The target is the beta subunit domain-containing protein of a C-glycoside deglycosidase from an unclassified Microbacterium.

Target sequence: MARVLMLEGALGSAPEGYLLRISLPWIRSMPLSCVTGLRVQIDAEPEERLTIDIDGRTVTPSDLARSDKWWFLQDHLQLRGHRRLRPGAHTVTASFQLVVPYLNGHDGGPLTVPFRDDRTLELDCPAPVPSASLPVA

The site combines strand residues M1, R3 and L111 to P114 with loops bearing W26 to R28, L73, Q74, Y102 to H106 and L134 to V136. The binder is a helical, 75-residue minibinder.

Starting sequence: GLSLKERLMERLVKKLGSEKIVEEFIDYHFGQEEFDEFVDEMEEYLANEENQEKFIDAVLDLAEEFLEAYKAANQ

The two are predicted to dock like this:
């Protein structure tokens, strides 16, 4: 499914490489263990050492399968790549699948829903526009 | 028969009590255009009525949580 995962300010620089912030494209908060096949490409080059920030810790994609943490609605998942990016625009692809345990897959297991977003993003774009969603109250 | 979106909208109005609250729910979690696109894609991807009903139930659960928060905030 082609869904918006990355907003205008999603791509940031870091001392060790770059940061990429992605939004949950689902209707409920999901366990991080339901996120599979997480991949990032920058300028058509796959990120070979992708890591994820969870509660102040940095983990690998394989650690997500064992995580007891959640990706909450309205929260971004912060990813890290280990390649310094030049200033300016980059093409960024983010993709993953969600395993949805309460929906039935065609093979008798839970339904797996694929997501992909392709964007041209400016590195360190000034702060994001306020969310289109307002908090309740 | 009715599309997934039509069925979902009927159930949302019934669950939330008014079209205004449904609009606010949709704007809060999705945006109107994004919601329409999302539901259209999900109808095709879910393929069968059982999954579609489970998807509707999941959206209604989210809507019920929204309504509870909405009422608490507008006391």
């Amino acid at each position: 499914m082609a869904r918006v995962l990355m907003l205008e300010g999603a791509l940031g620089s870091a001392p060790e490489g770059y940061l990429l912030r992605i939004s949950l494209p689902w209707i409920r908060s999901m366990p991080l263990s339901c996120v599979t096949g997480l991949r990032v490409q920058i300028d058509a080059e796959p990120e070979e050492r992708l890591t994820i920030d969870i509660d102040g810790r940095t983990v690998t994609p394989s650690d997500l399968a064992r995580s007891d943490k959640w990706w909450f609605l309205q929260d971004h998942l912060q990813l890290r790549g280990h390649r310094r990016l030049r200033p300016g625009a980059h093409t960024v692809t983010a993709s993953f699948q969600l395993v949805v345990p309460y929906l039935n897959g065609h093979d008798g297991g839970p339904l797996t829903v694929p997501f992909r977003d392709d964007r041209t993003l400016e590195l360190d774009c000034p702060a994001p526009v306020p969310s289109a969603s307002l908090p309740v109250a | 028969g009715l599309s997934l979106k039509e069925r979902l909208m009927e159930r949302l109005v019934k669950k939330l009590g008014s079209e205004k609250i449904v609009e606010e729910f949709i704007d809060y979690h999705f945006g109107q255009e994004e919601f329409d696109e999302f539901v259209d894609e999900m109808e095709e991807y879910l393929a069968n009525e059982e999954n579609q009903e489970k998807f509707i139930d999941a959206v209604l659960d989210l809507a019920e949580e929204f309504l509870e928060a909405y009422k608490a905030a507008n006391q």

All structures and binding outcomes here are computed rather than measured. Each variant is compared with the parent sequence, the best design up to that point.

Consider K54A/F55H. Relative to the parent sequence, predicted affinity is lowered. In the parent's helix 4, F55 rests against target I27, while K54 only grazes target Y102, L103 and N104. The variant cannot be placed reliably, so its contacts are unknown. Polar histidine may be a poor partner for isoleucine, though the shortened lysine could also contribute.

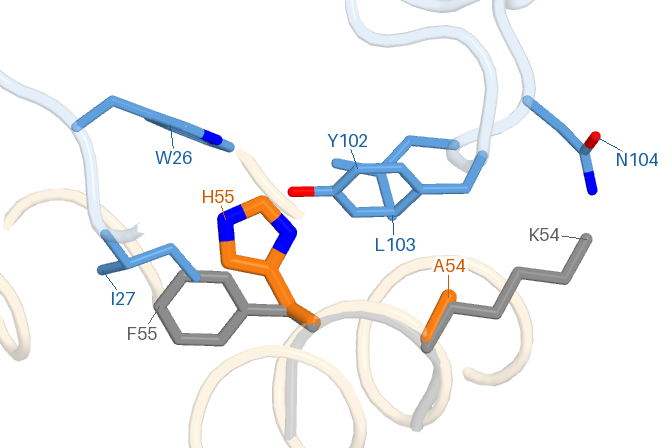
K54A/F55H overlaid on the parent pose near target I27 and Y102 to N104, with old side chains gray, new ones orange and target residues blue. Dashes in these pictures mark polar contacts in a single prediction; some don't hold up in repeat predictions, and the text doesn't count them.

Introduced into the binder, L46A/E50D compromises predicted affinity. The parent's loop residue L46 touches target L103, and E50, in helix 4, hydrogen-bonds to target N104. Both replacements are shorter and might fall short of these partners, but the modelled complex is too uncertain to tell.

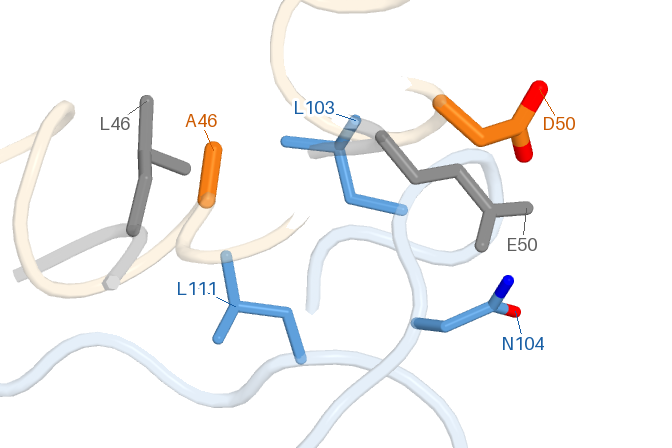
L46A/E50D beside target L103, N104 and L111.

With F38D/V59F, predicted affinity falls sharply. Binder F38, in helix 3, lies against target M1, R3, W26 and I27, whereas V59 just brushes target I27. No dependable pose emerges. Aspartate puts a charge where an aromatic ring covered largely nonpolar surface, which is probably costly, and the bulk added at 59 may crowd the interface.

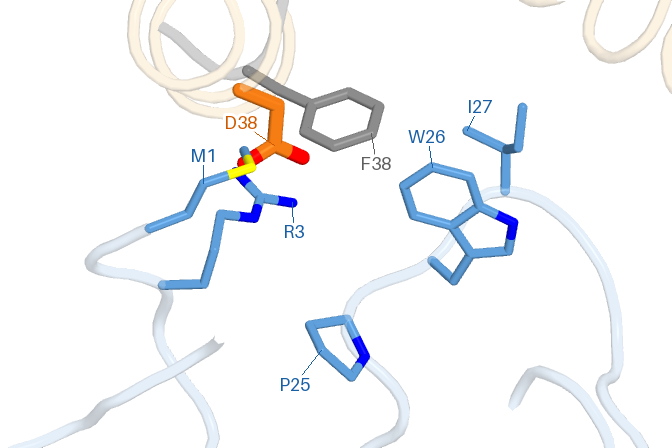
F38D overlaid on the parent pose, with target M1, R3, W26 and I27.

Carrying F66L/Y70V, the binder is predicted to bind far worse than the parent sequence. Neither helix 4 residue keeps a steady contact with the target, and the variant's placement is uncertain, so contacts do not explain the loss. These aromatic rings may support the binder's own fold.

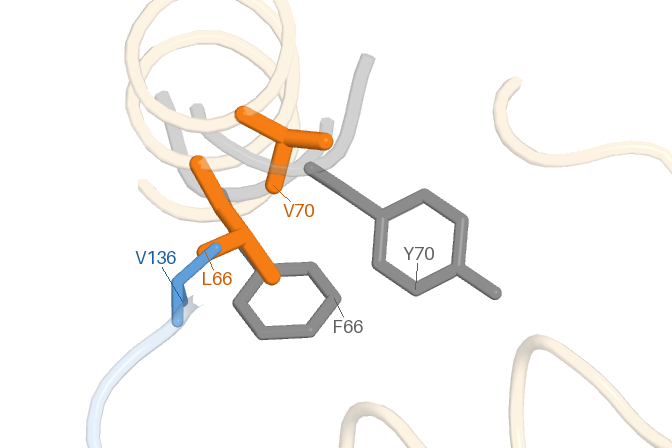
F66L/Y70V overlaid on the parent pose near target V136.

The A47E/F55M variant, modelled with the target, is seemingly a weaker binder and has no trustworthy pose. In the parent, loop residue A47 skims target H106, and F55 meets target I27. Methionine keeps position 55 nonpolar, so the flat ring itself may matter, although the new charge at 47 could equally be responsible.

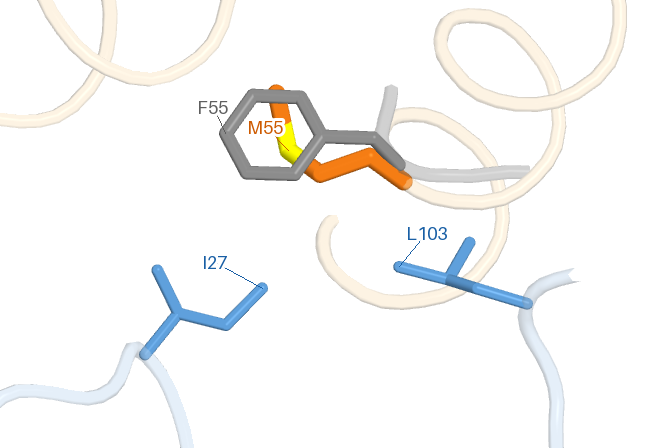
F55M beside target I27 and L103.

With F38Q/N51D, predicted affinity is lowered, and the binding mode is unresolved. Glutamine removes the ring that covers the target patch around W26. Binder N51, in helix 4, normally hydrogen-bonds to the backbone of target N104. Aspartate has a similar shape but lacks the amide's ability to donate a hydrogen bond, so either change could hurt.

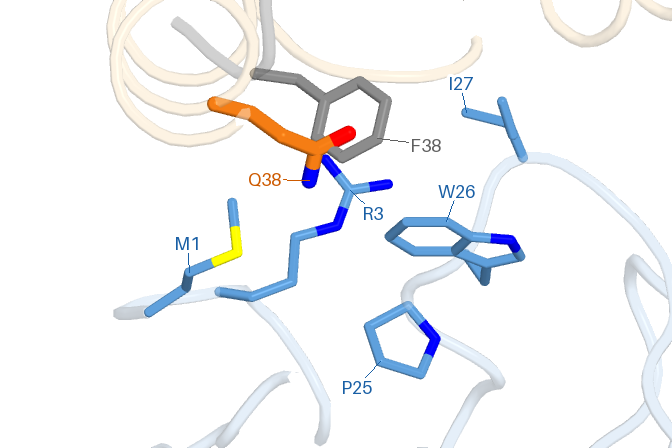
F38Q among target M1, R3, W26 and I27.

L62M/Y70H gives an affinity that is predicted to be weaker. In the parent, L62 sits against target I27, and Y70 has no lasting target contact. The variant's contacts cannot be read with confidence. Flexible methionine may fit I27 less snugly than leucine, or losing Y70 may unsettle the binder.

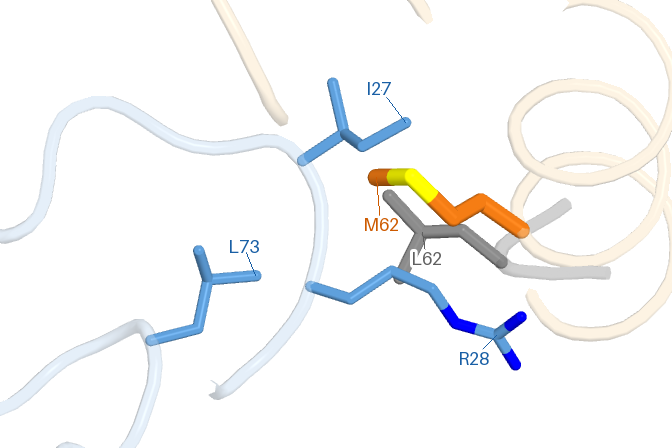
L62M near target I27, R28 and L73.

When the binder is modified by F38P/N51V, its computed affinity falls steeply, and no reliable complex forms in the model. Proline removes the ring facing target W26 and I27 and probably distorts helix 3. Valine, meanwhile, has no side-chain group that could hydrogen-bond to target N104.

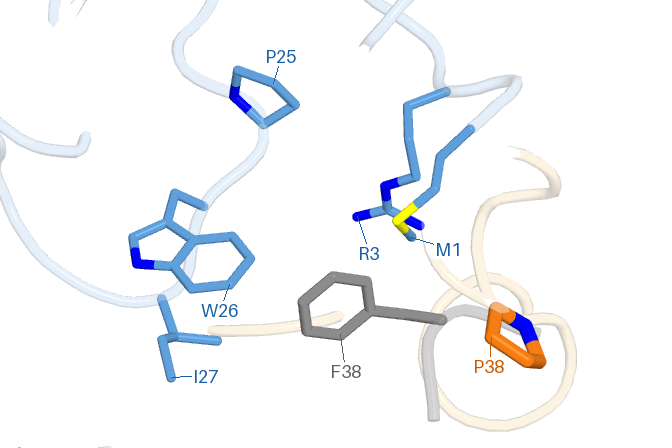
F38P overlaid on the parent pose, with target M1, R3, W26 and I27.

Carrying L46R/K54R, the binder is expected to bind worse than the parent sequence, with its position left in doubt. K54R preserves the charge at a marginal contact, whereas L46R brings a charge to the hydrophobic contact with target L103. The latter looks more disruptive, but the pair does not separate them.

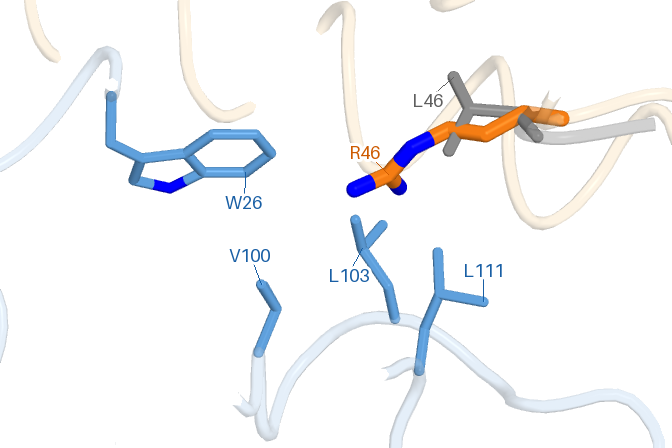
L46R overlaid on the parent pose near target W26, L103 and L111.

The modelled F38Y/L62N variant appears to be a weaker binder, again without a settled pose. Tyrosine retains the ring facing the target's W26 patch but adds a hydroxyl, while asparagine puts a polar amide where leucine met target I27. Since L62N could account for the loss, tyrosine's suitability at 38 remains open.

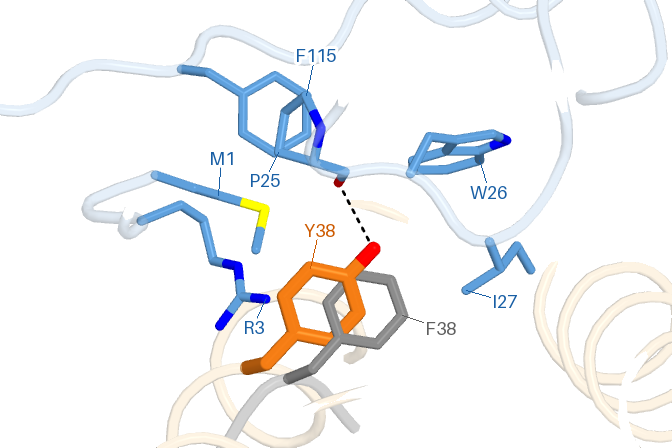
F38Y among target M1, R3, W26 and I27.

Consider K54R/D61P. Predicted affinity is greatly lowered, and the variant cannot be positioned with confidence. Binder D61 forms a salt bridge with target R28. Proline removes that charge and interrupts the backbone hydrogen bonding of helix 4, a likelier cause than the conservative change at 54, beside the target's Y102 loop.

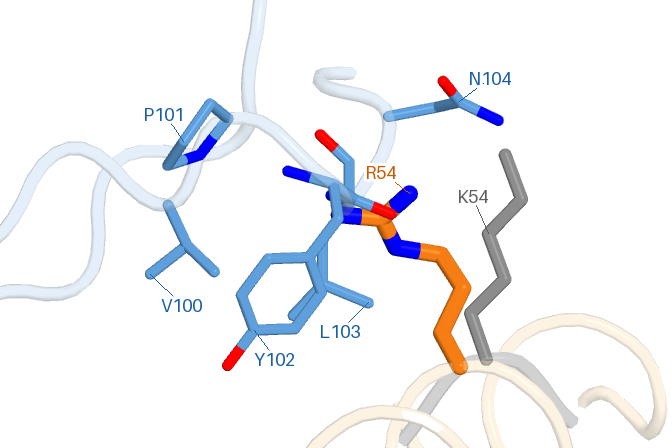
K54R overlaid on the parent pose beside target V100 to N104.

Introduced together, H29Y/A58I greatly improves predicted affinity, and this variant becomes the parent sequence. Binder A58 reached only target Y102, whereas I58 contacts target I27, R28 and Y102. Binder K54 also now settles against target L103. In helix 2, H29 grazed target Q74, and Y29 lightly touches target L73, Q74 and L134. The larger hydrophobic side chain at 58 plausibly fills space that alanine left empty, although neither substitution is tested alone.

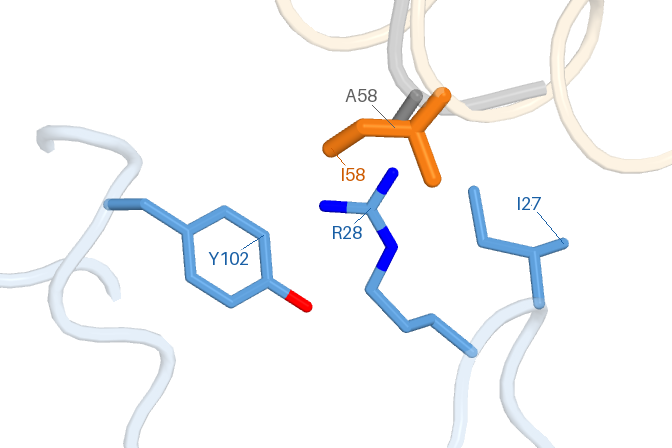
A58I with target I27, R28 and Y102.

With L46K/V59I, predicted affinity falls far below that of the new parent, and the pose becomes unreliable. In the parent, L46 contacts target L103 and makes a backbone hydrogen bond to target H106, while V59 now rests on target I27. Alanine, arginine and lysine at 46 all accompany losses, suggesting a need for nonpolar bulk. Both enlargements of V59 also accompany losses, so room there may be limited.

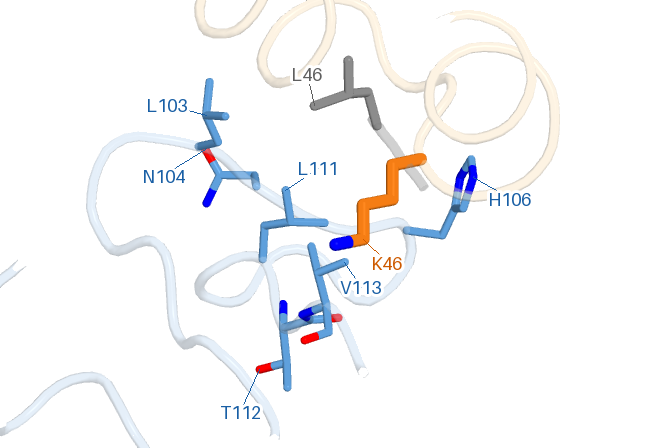
L46K overlaid on the parent pose near target L103, H106 and L111.

Carrying M42I/Y45Q, the binder is predicted to bind better, and both helix 3 substitutions pass into the parent sequence. I42 keeps methionine's contacts with target M1 and W26. Position 45 gives up tyrosine's contacts with target M1 and P114, and Q45 forms a main-chain hydrogen bond with target H106. Binder L46 gains target L111, while binder Y28 loses target S133. Because the new bond involves only backbone atoms, the gain may reflect a better-seated loop more than glutamine's own chemistry.

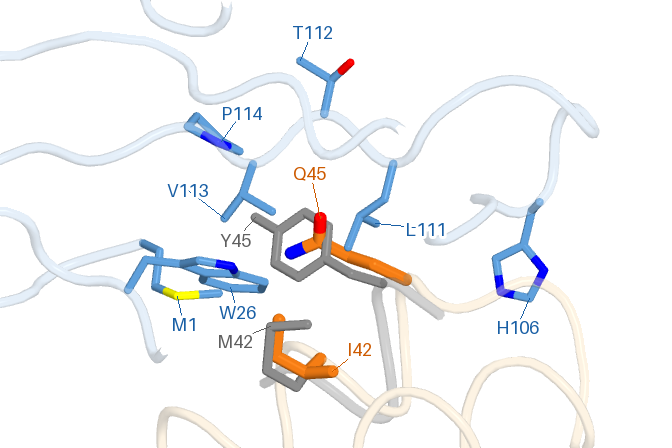
M42I/Y45Q with target M1, W26, H106 and L111 to P114.

The I58T/A69V variant is seemingly a weaker binder in the model. T58 still reaches target I27, R28 and Y102, and position 69 has no steady target contact before or after. Elsewhere, binder F55 gains target L103, but binder Y28, L46 and V59 lose target L134, L111 and I27, respectively. Smaller, more polar threonine may fill the space less well and shift the binder, though A69V could act indirectly.

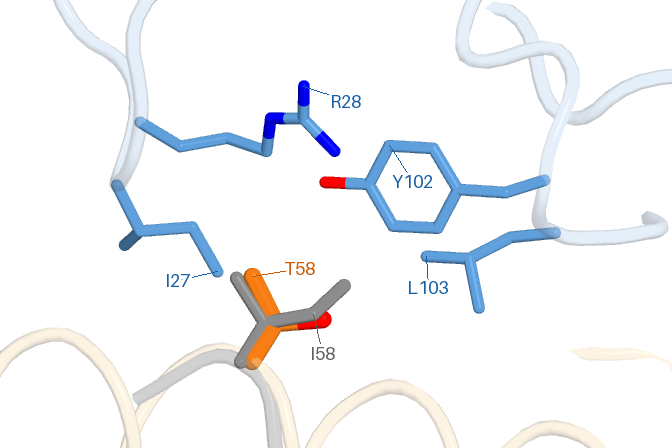
I58T with target I27, R28, Y102 and L103.

With I42T/F55H, predicted affinity is greatly lowered, and no credible pose remains. In the parent, I42 meets target M1 and W26, and F55 meets target I27. Both substitutions add polarity at hydrophobic contacts, a plausible cause that agrees with the earlier losses involving F55.

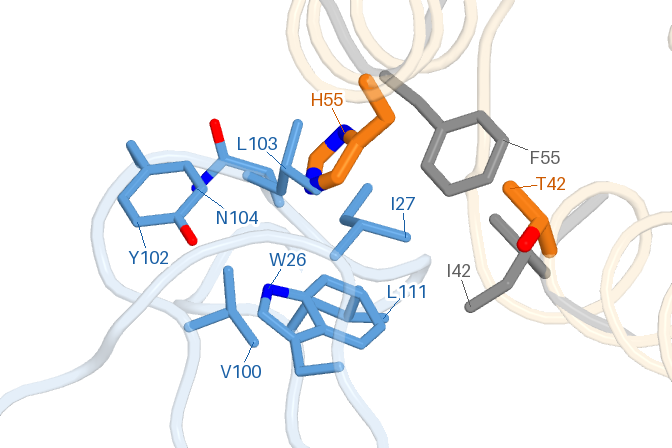
I42T/F55H overlaid on the parent pose near target W26, I27 and L103.

The best design overall carries H29Y/M42I/Y45Q/A58I. It is predicted to bind far better than the starting design, with a confidently modelled interface.

Final sequence: GLSLKERLMERLVKKLGSEKIVEEFIDYYFGQEEFDEFVDEIEEQLANEENQEKFIDIVLDLAEEFLEAYKAANQ

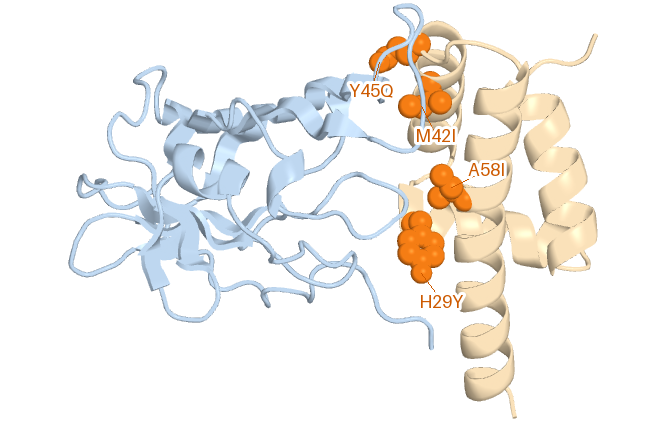
The final complex, with the target pale blue, the binder pale orange and side chains that differ from the start as orange spheres.

The predictions favor a hydrophobic cluster around target W26 and I27. Binder F30, F38, F55, I58, V59 and L62 all meet I27, while F38 and I42 cover W26 and M1. The preferred side chains are phenylalanine at 38 and 55, isoleucine at 58, valine at 59, leucine at 62 and a nonpolar residue at 42. Binder L46 supplies nonpolar bulk against target L103 and L111, and Y28 lies along target L134 to V136.

Around this cluster, the models favor an acidic residue at 61 for target R28, asparagine at 51 for the backbone of target N104, and main-chain hydrogen bonds from binder positions 44, 45 and 47 to the target's N104 to H106 loop. They disfavor polar or charged replacements in the cluster or at 46, prolines within helices 3 and 4, and loss of the rings at 66 and 70. Because every variant pairs substitutions, these preferences for individual positions remain inferences.